Substitutions in an antibody Fv against a TonB C-terminal domain-containing protein

The binder covered a largely helical surface of its target, a TonB C-terminal domain-containing protein from Sphingobium phenoxybenzoativorans. This surface mixed nonpolar and charged side chains and included a loop near the chain's end. All structures and changes in binding described here were computed, not measured.

Target sequence: MRYQLALLATFAIPSFACAQTLPPMPTSLESTERLTLPKAARTTAMSSLKGFAAIERGKCKTPVSVQNKLSTVSVPMFVLVSGTGNVSKIVPLNTDCPGLDTVAATEQLRMMKGNTPVPADGQPHWYWTTLDFSVEFQG

Starting Fv: VH: EVQLQESGPGLVKPSQSLSLTCTVTGYSITSGNYWNWLRQLPGNKLEWMGYIDYRGNTHYNPSLKRRISITRDTSKNQFFLQLNSVTTEDTATYYCARLRWFGASFPGYWGQGTSVTVSS VL: DIQMTQTTSSLSASLGDRVTISCRASQDISGFLNWYQQKPDGTVKLLIYYSDELESGVPSRFSGSGSGTDYSLTISNLDQDDIATYFCQQLDEYPFTFGGGTKLEIK

The two are predicted to dock like this:
Amino acid sequence: MRYQLALLATFAIPSFACAQTLPPMPTSLESTERLTLPKAARTTAMSSLKGFAAIERGKCKTPVSVQNKLSTVSVPMFVLVSGTGNVSKIVPLNTDCPGLDTVAATEQLRMMKGNTPVPADGQPHWYWTTLDFSVEFQG
Amino acid sequence: EVQLQESGPGLVKPSQSLSLTCTVTGYSITSGNYWNWLRQLPGNKLEWMGYIDYRGNTHYNPSLKRRISITRDTSKNQFFLQLNSVTTEDTATYYCARLRWFGASFPGYWGQGTSVTVSS
Amino acid sequence: DIQMTQTTSSLSASLGDRVTISCRASQDISGFLNWYQQKPDGTVKLLIYYSDELESGVPSRFSGSGSGTDYSLTISNLDQDDIATYFCQQLDEYPFTFGGGTKLEIK
């Protein structure tokens, strides 16, 4: 009896094509998942030399830590990954040094080529990560 | 002042190994920097061959990857080039050098160069 | 490999002249380019690093410029001591390739 009423429903009509909605960029690292690459990767010596060159050219005030003659700078960033595991956007968070940000974004993209996690729900996903660039130059 | 000086045999027979020494004075090769080998082939063809860095890690030109080895003796402040299975096309002037990327790094210097002929 | 092209293989100029030597990369090298002077005896001296930074001890009449793929070395007030071959080198990615050189002669 009741089941005959359920068979009268027709649903051929209500499908709308879903527009892919990109999630808004995060506002904090604490609320954002840390990026984990399928294969471990590191910044190259070349990228570190370029990073420090860009700091000098730009006369940047980026904090540099020195320990045991090793100068290190860190660049945090947000990374947007598509639902199919492609890099959609890289946003370095060091606004004081555009040249360093460019080096960091380029290096992050290189590390993720063929090496990008696929979000489990198949939707675009923001991650955060930090790249460290180090040179041993000084006495 | 930092100085680099190449030394080694000026004549090598085909199929043998070429071995050169770079002696560094005025800076410890373990304190920093990248210690390079380069060569100039006939016709002004400069070629970067590879380096050994201050930690002992190496990077080689892919064109030489199977034949080249760069090593060091930190107690003598020297680094070495070995090029295996040489042919007459390896006849060149060989240089050791410290390259420069930015201002806070050390000044770039080249050794004076050493001529190597590969001939029977 | 990044190809570095110096289309002018030799230049002839007079003392006191200004000359410009060109170097072109096969891709954007982001200013990671050095200029070298090789004297007739084979000795090599760094003139310019990072496209336009003057090396210590190099006269200010040498200058570098350019960006992207196109770079230049300018030598002002040419002196007899400037008789040399000039090379560019990219340091953007391995292997660090050189231009073919430009030989400068004084009339």
């Amino acid at each position: 009896m009741r089941y005959q009423l359920a068979l009268l429903a027709t649903f051929a009509i209500p499908s709308f094509a879903c527009a892919q909605t990109l999630p808004p960029m995060p506002t904090s690292l604490e609320s954002t998942e840390r990026l984990t690459l399928p294969k471990a990767a590191r910044t190259t010596a070349m990228s570190s030399l370029k990073g420090f060159a860009a700091i000098e050219r730009g006369k940047c005030k980026t904090p540099v830590s020195v320990q045991n003659k090793l100068s290190t700078v860190s660049v945090p960033m947000f990374v947007l990954v598509s639902g199919t595991g492609n890099v959609s956007k890289i946003v370095p968070l060091n606004t004081d040094c555009p040249g360093l940000d460019t080096v960091a974004a380029t290096e992050q993209l290189r590390m993720m080529k063929g090496n990008t996690p696929v979000p489990a729900d198949g939707q675009p996903h923001w991650y955060w990560t930090t790249l460290d660039f180090s040179v041993e130059f000084q006495g | 002042e930092v100085q680099l000086q190449e030394s080694g045999p000026g004549l090598v027979k085909p199929s043998q190994s070429l071995s050169l020494t770079c002696t560094v004075t005025g800076y410890s090769i373990t304190s920093g920097n990248y210690w390079n080998w380069l060569r100039q082939l006939p016709g002004n063809k400069l070629e970067w061959m590879g380096y050994i860095d201050y930690r002992g890690n190496t990077h080689y030109n892919p064109s030489l990857k199977r034949r080249i080895s760069i090593t060091r003796d930190t107690s003598k402040n020297q680094f070495f080039l070995q090029l295996n299975s040489v042919t007459t096309e390896d006849t060149a002037t060989y240089y050791c050098a410290r390259l420069r990327w930015f201002g806070a790094s050390f000044p770039g210097y080249w050794g004076q160069g050493t001529s190597v002929t590969v001939s029977s | 490999d990044i190809q570095m092209t110096q289309t002018t293989s030799s230049l002839s100029a007079s003392l006191g002249d200004r000359v410009t030597i060109s170097c072109r990369a096969s891709q954007d090298i982001s200013g990671f380019l050095n200029w070298y002077q090789q004297k007739p005896d084979g000795t090599v001296k760094l003139l310019i690093y990072y496209s336009d930074e003057l090396e210590s001890g190099v006269p200010s009449r040498f200058s570098g410029s350019g960006s992207g793929t196109d770079y230049s070395l300018t030598i002002s007030n040419l002196d007899q001591d400037d008789i040399a071959t000039y090379f560019c080198q990219q340091l953007d990615e391995y292997p660090f390739t050189f231009g073919g050189g430009t030989k400068l002669e004084i009339k």

Residues were numbered sequentially along each chain, without an antibody numbering scheme. Binder residues are marked VH or VL, and unmarked residues belong to the target. Each step was compared with the baseline, the best design up to that point.

The first step combined VH p.Gly103Gln with VL p.Tyr94Ser, and predicted affinity fell far below the baseline. VH Gly103, in CDR-H3, had hydrogen-bonded to Glu56 through its backbone, while VL Tyr94, in CDR-L3, had rested against Met46. Serine may have left that methionine less covered, but the variant could not be placed reliably on the target, so its contacts were unknown.

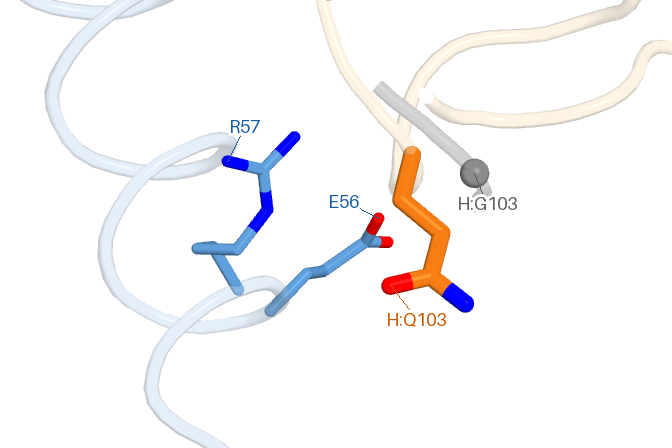
VH p.Gly103Gln laid onto the baseline pose near Glu56 and Arg57, with the old side chain gray, the new one orange and target residues blue. Here and below, any dashes link polar atoms that lie close in one sampled model; only those that persist from model to model count as bonds in the text.

Where VH p.Asn33Ile and VH p.Phe102Arg were made, predicted affinity dropped steeply. VH Asn33, in CDR-H1, had made no lasting contact, whereas VH Phe102 had lain against Phe52, Ala53 and Glu56. No dependable complex emerged. Arginine could in principle pair with Glu56, but it probably replaced the nonpolar ring poorly.

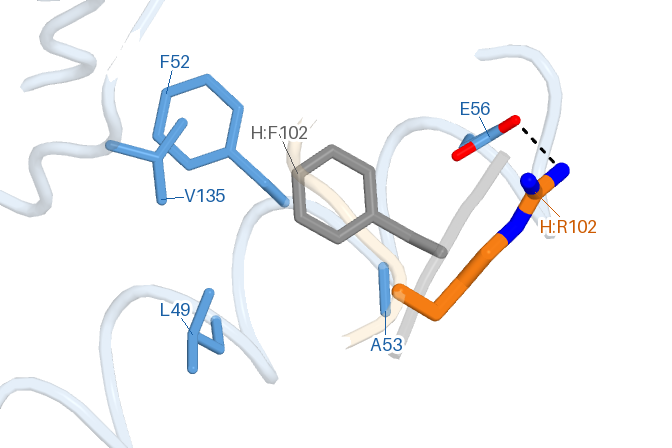
VH p.Phe102Arg with Leu49, Phe52, Ala53 and Glu56.

The variant with VH p.Phe102Lys and VH p.Pro107Leu was predicted to perform worse than the baseline. VH Pro107 had not engaged the target steadily, although proline can restrain a loop. Lysine again put a charge where the ring had met Phe52 and Ala53, and the binding mode was uncertain.

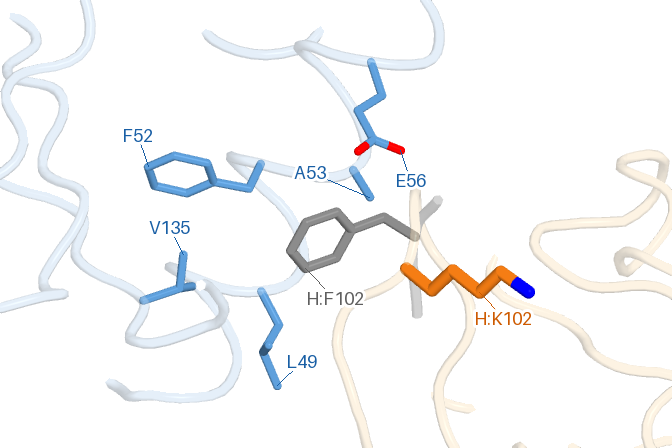
VH p.Phe102Lys laid onto the baseline pose near Phe52, Ala53 and Glu56.

The binder with VH p.Phe102Ser and VL p.Leu91Phe was expected to bind far less avidly. VL Leu91 had only grazed Met46 and Lys50, and the variant had no trustworthy placement. Charged and small polar replacements for VH Phe102 had now all fared poorly, suggesting a need for nonpolar bulk, though each came with another substitution.

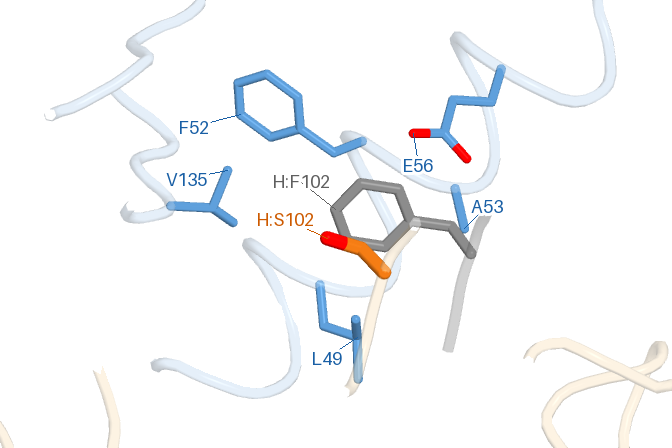
VH p.Phe102Ser with Leu49, Phe52, Ala53 and Glu56.

Relative to the baseline, VH p.Tyr34Phe with VH p.Ala104Gly seemed to favor complex formation strongly in the model. Without its hydroxyl, the VH 34 ring kept Ala45 and Leu49 and added Met46, a fittingly nonpolar setting. VH Gly104 retained the backbone hydrogen bond to Glu56, gave up alanine's contact with Phe137 and bonded backbone to backbone with Gln138. VH Phe102 now also reached Leu49 and Phe137, although VH Tyr54 left Glu136 and VL Glu53 came near the like charge of Glu56. Removing a methyl group may have let CDR-H3 settle more closely. Both substitutions entered the baseline.

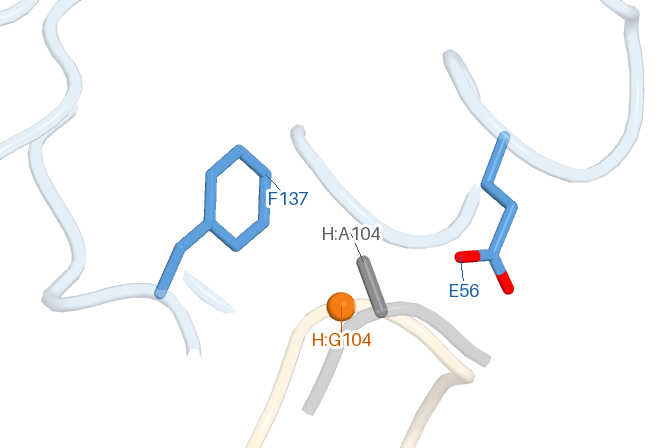
VH p.Ala104Gly with Glu56 and Phe137.

The next variant carried VH p.Gly104Ser and VH p.Phe106Lys, and its predicted affinity decreased sharply. These substitutions replaced the glycine bonded to Glu56 and Gln138 and a ring lying along Glu136, Phe137 and Gln138. Crowding or the new charge might have been responsible, but the modelled complex was too uncertain to tell.

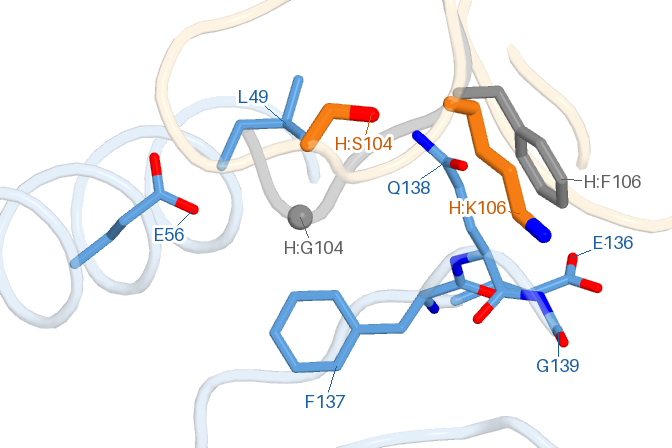
VH p.Gly104Ser and VH p.Phe106Lys laid onto the baseline pose near Glu56, Glu136, Phe137 and Gln138.

With VH p.Tyr27Arg, VH p.Trp101Val and VL p.Tyr50Trp, predicted affinity plunged. VH Tyr27 had hydrogen-bonded to Glu136, VH Trp101 had covered Met46 and Leu49, and VL Tyr50, in CDR-L2, had both packed and hydrogen-bonded at Ala53 and Arg57. With all of these altered and no credible pose, no single substitution could be blamed.

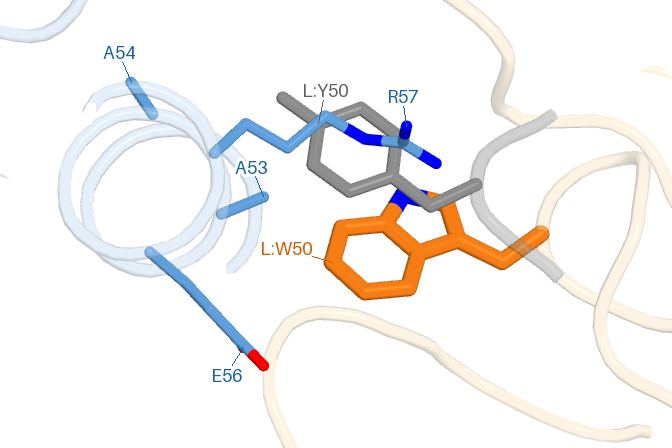
VL p.Tyr50Trp with Ala53, Glu56 and Arg57.

The combination of VH p.Ser31Gly, VH p.Gly104Thr and VL p.Asp92Asn performed worse than the baseline in the prediction. VH 31 stayed at the fringe, near Glu136. VH Thr104 kept the bond to Glu56 but lost the one to Gln138, consistent with glycine fitting best there. VL Asn92 still hydrogen-bonded to Lys50 but, being neutral, could not preserve the salt bridge. Either loss could have mattered.

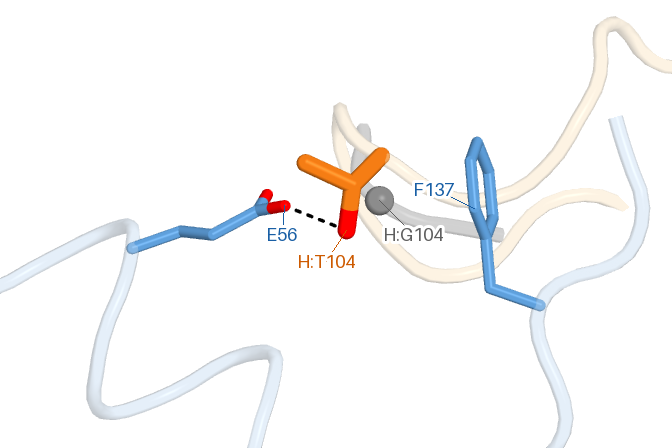
VH p.Gly104Thr with Glu56 and Phe137.

The binder with VH p.Asn33Gln, VH p.Trp101Ile and VL p.Ser30Leu was expected to bind more avidly than the baseline. VH 33 still made no steady contact, and VH Ile101 kept Met46 while exchanging Leu49 for Lys50. In CDR-L1, where serine had found no stable partner, VL Leu30 nestled against Thr102, Val103 and Thr106. The pose shifted: VH Tyr51 met Met46, VL Phe32 traded Ala53 for Val103, and VL Glu53 formed a salt bridge with Arg57. The added nonpolar burial and charge pairing plausibly outweighed the lost contacts of VH Gly104 with Glu56 and VH Phe106 with Phe137. All three substitutions were carried forward.

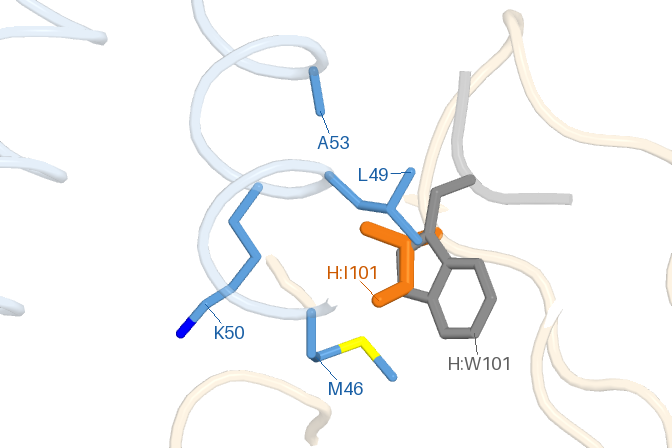
VH p.Trp101Ile with Met46, Leu49 and Lys50.

Next, VH p.Gly32Ala with VH p.Gly103Lys appeared to favor the computed complex over the baseline. VH Ala32 brushed Glu136 and Gln138, where glycine had made no steady contact. VH Lys103 lost glycine's backbone bond to Glu56 and only skimmed that residue, though their opposite charges may have helped. VH Gly104 regained its bond to Glu56, and VL Phe32 returned to Ala53. Both substitutions were kept, showing that VH 103 could accept a long side chain in this setting.

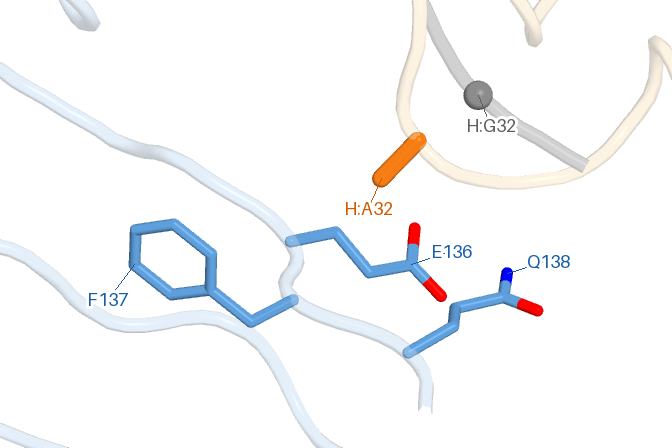
VH p.Gly32Ala with Glu136, Phe137 and Gln138.

In the variant with VH p.His59Tyr and VH p.Phe106Gly, predicted affinity increased over the baseline. In CDR-H2, the larger VH Tyr59 lay against Thr44, which histidine had scarcely reached. VH Phe106 had by then only a glancing contact with Gln138, so its removal probably cost little. The pair became part of the baseline, although VH Gly104 again lost its bond to Glu56.

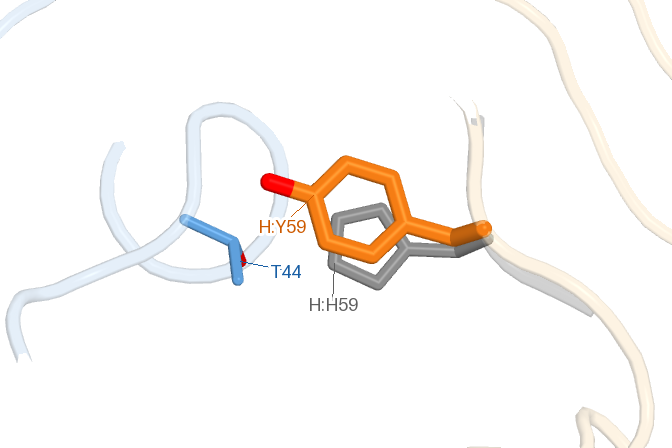
VH p.His59Tyr with Thr44.

Where VH p.Ser31Leu, VH p.Ile101Val and VL p.Asp52Leu were made, predicted affinity was roughly preserved. VH 31 stayed against Gln138, VH Val101 kept Met46 and added Leu49, and VL Leu52 replaced a salt bridge to Arg57 with simple packing. Gains and losses may have cancelled, and the baseline stood. Valine was thus tolerable at VH 101 here, despite its presence in an earlier poor variant.

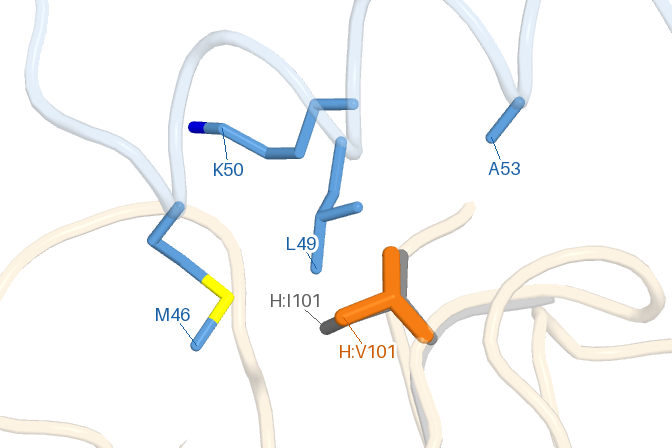
VH p.Ile101Val with Met46, Leu49 and Lys50.

The variant with VH p.Phe34Tyr, VL p.Phe32Asp and VL p.Leu91Gln was predicted to perform far worse than the baseline. It restored a hydroxyl beside Ala45, Met46 and Leu49, put a charge in place of the ring touching Lys50, Ala53 and Val103, and made a marginal neighbor of Lys50 polar. No reliable pose was found, but weakened nonpolar packing was a reasonable explanation.

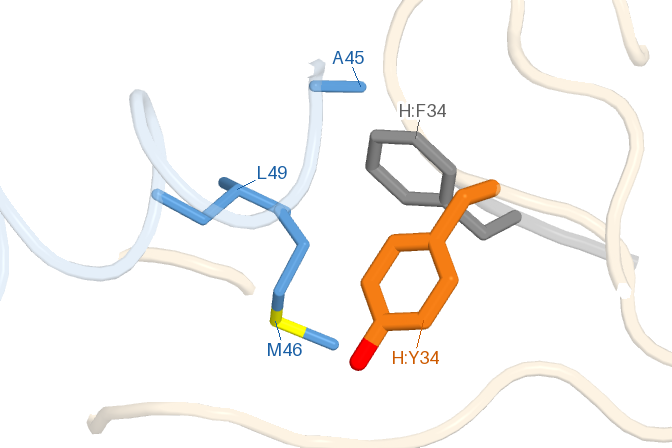
VH p.Phe34Tyr with Ala45, Met46 and Leu49.

The binder with VH p.Ala32Gly and VL p.Gly31Ser was expected to bind about as avidly as the baseline. VH Gly32 gave up alanine's contact with Glu136 and merely brushed Gln138, while VL Ser31 gained a faint contact with Arg57. These edge positions seemed to matter little, and neither substitution was kept.

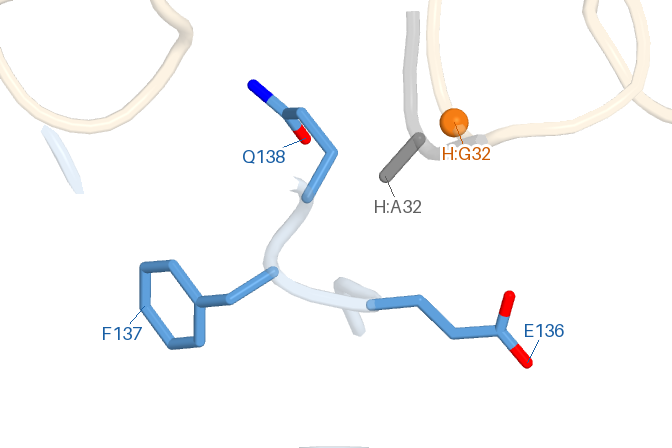
VH p.Ala32Gly with Glu136, Phe137 and Gln138.

The best design was therefore the one completed by VH p.His59Tyr and VH p.Phe106Gly. It also carried VH Ala32, VH Gln33, VH Phe34, VH Ile101, VH Lys103, VH Gly104 and VL Leu30. Its modelled interface was confident, and its predicted binding was far better than at the start.

Final Fv: VH: EVQLQESGPGLVKPSQSLSLTCTVTGYSITSAQFWNWLRQLPGNKLEWMGYIDYRGNTYYNPSLKRRISITRDTSKNQFFLQLNSVTTEDTATYYCARLRIFKGSGPGYWGQGTSVTVSS VL: DIQMTQTTSSLSASLGDRVTISCRASQDILGFLNWYQQKPDGTVKLLIYYSDELESGVPSRFSGSGSGTDYSLTISNLDQDDIATYFCQQLDEYPFTFGGGTKLEIK

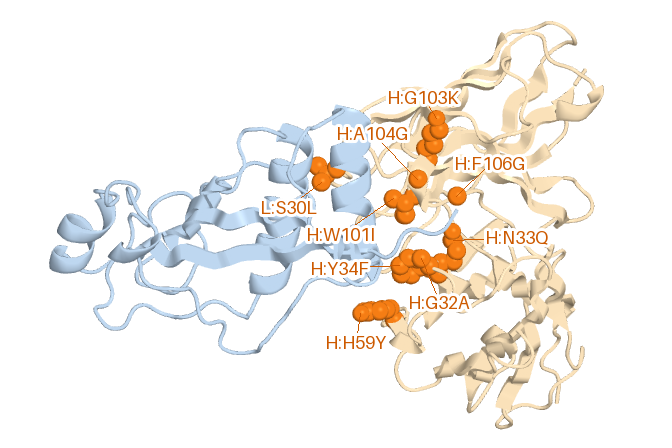
The final complex, with the target pale blue, the binder pale orange and side chains that differ from the start as orange spheres.

Because substitutions always came in groups, preferences at single positions remained inferences. The predictions favored nonpolar cover over the helical surface: phenylalanine at VH 102 against Leu49, Phe52, Ala53 and Phe137, phenylalanine at VH 34 over Ala45, Met46 and Leu49, and a branched aliphatic residue at VH 101 on Met46. They also favored VL Leu30 and VL Phe32 near Val103, VH Tyr59 on Thr44, VL Tyr50 at Ala53 and Arg57, and glycine at VH 104. Acidic residues complemented the target's basic ones, with VL Asp52 and VL Glu53 at Arg57, VL Asp92 at Lys50 and Arg110, and VL Glu93 at Arg110, though VL Asp52 appeared replaceable. The predictions argued against charged or small polar residues at VH 102, a charge at VL 32, larger side chains at VH 104 and neutralizing VL Asp92.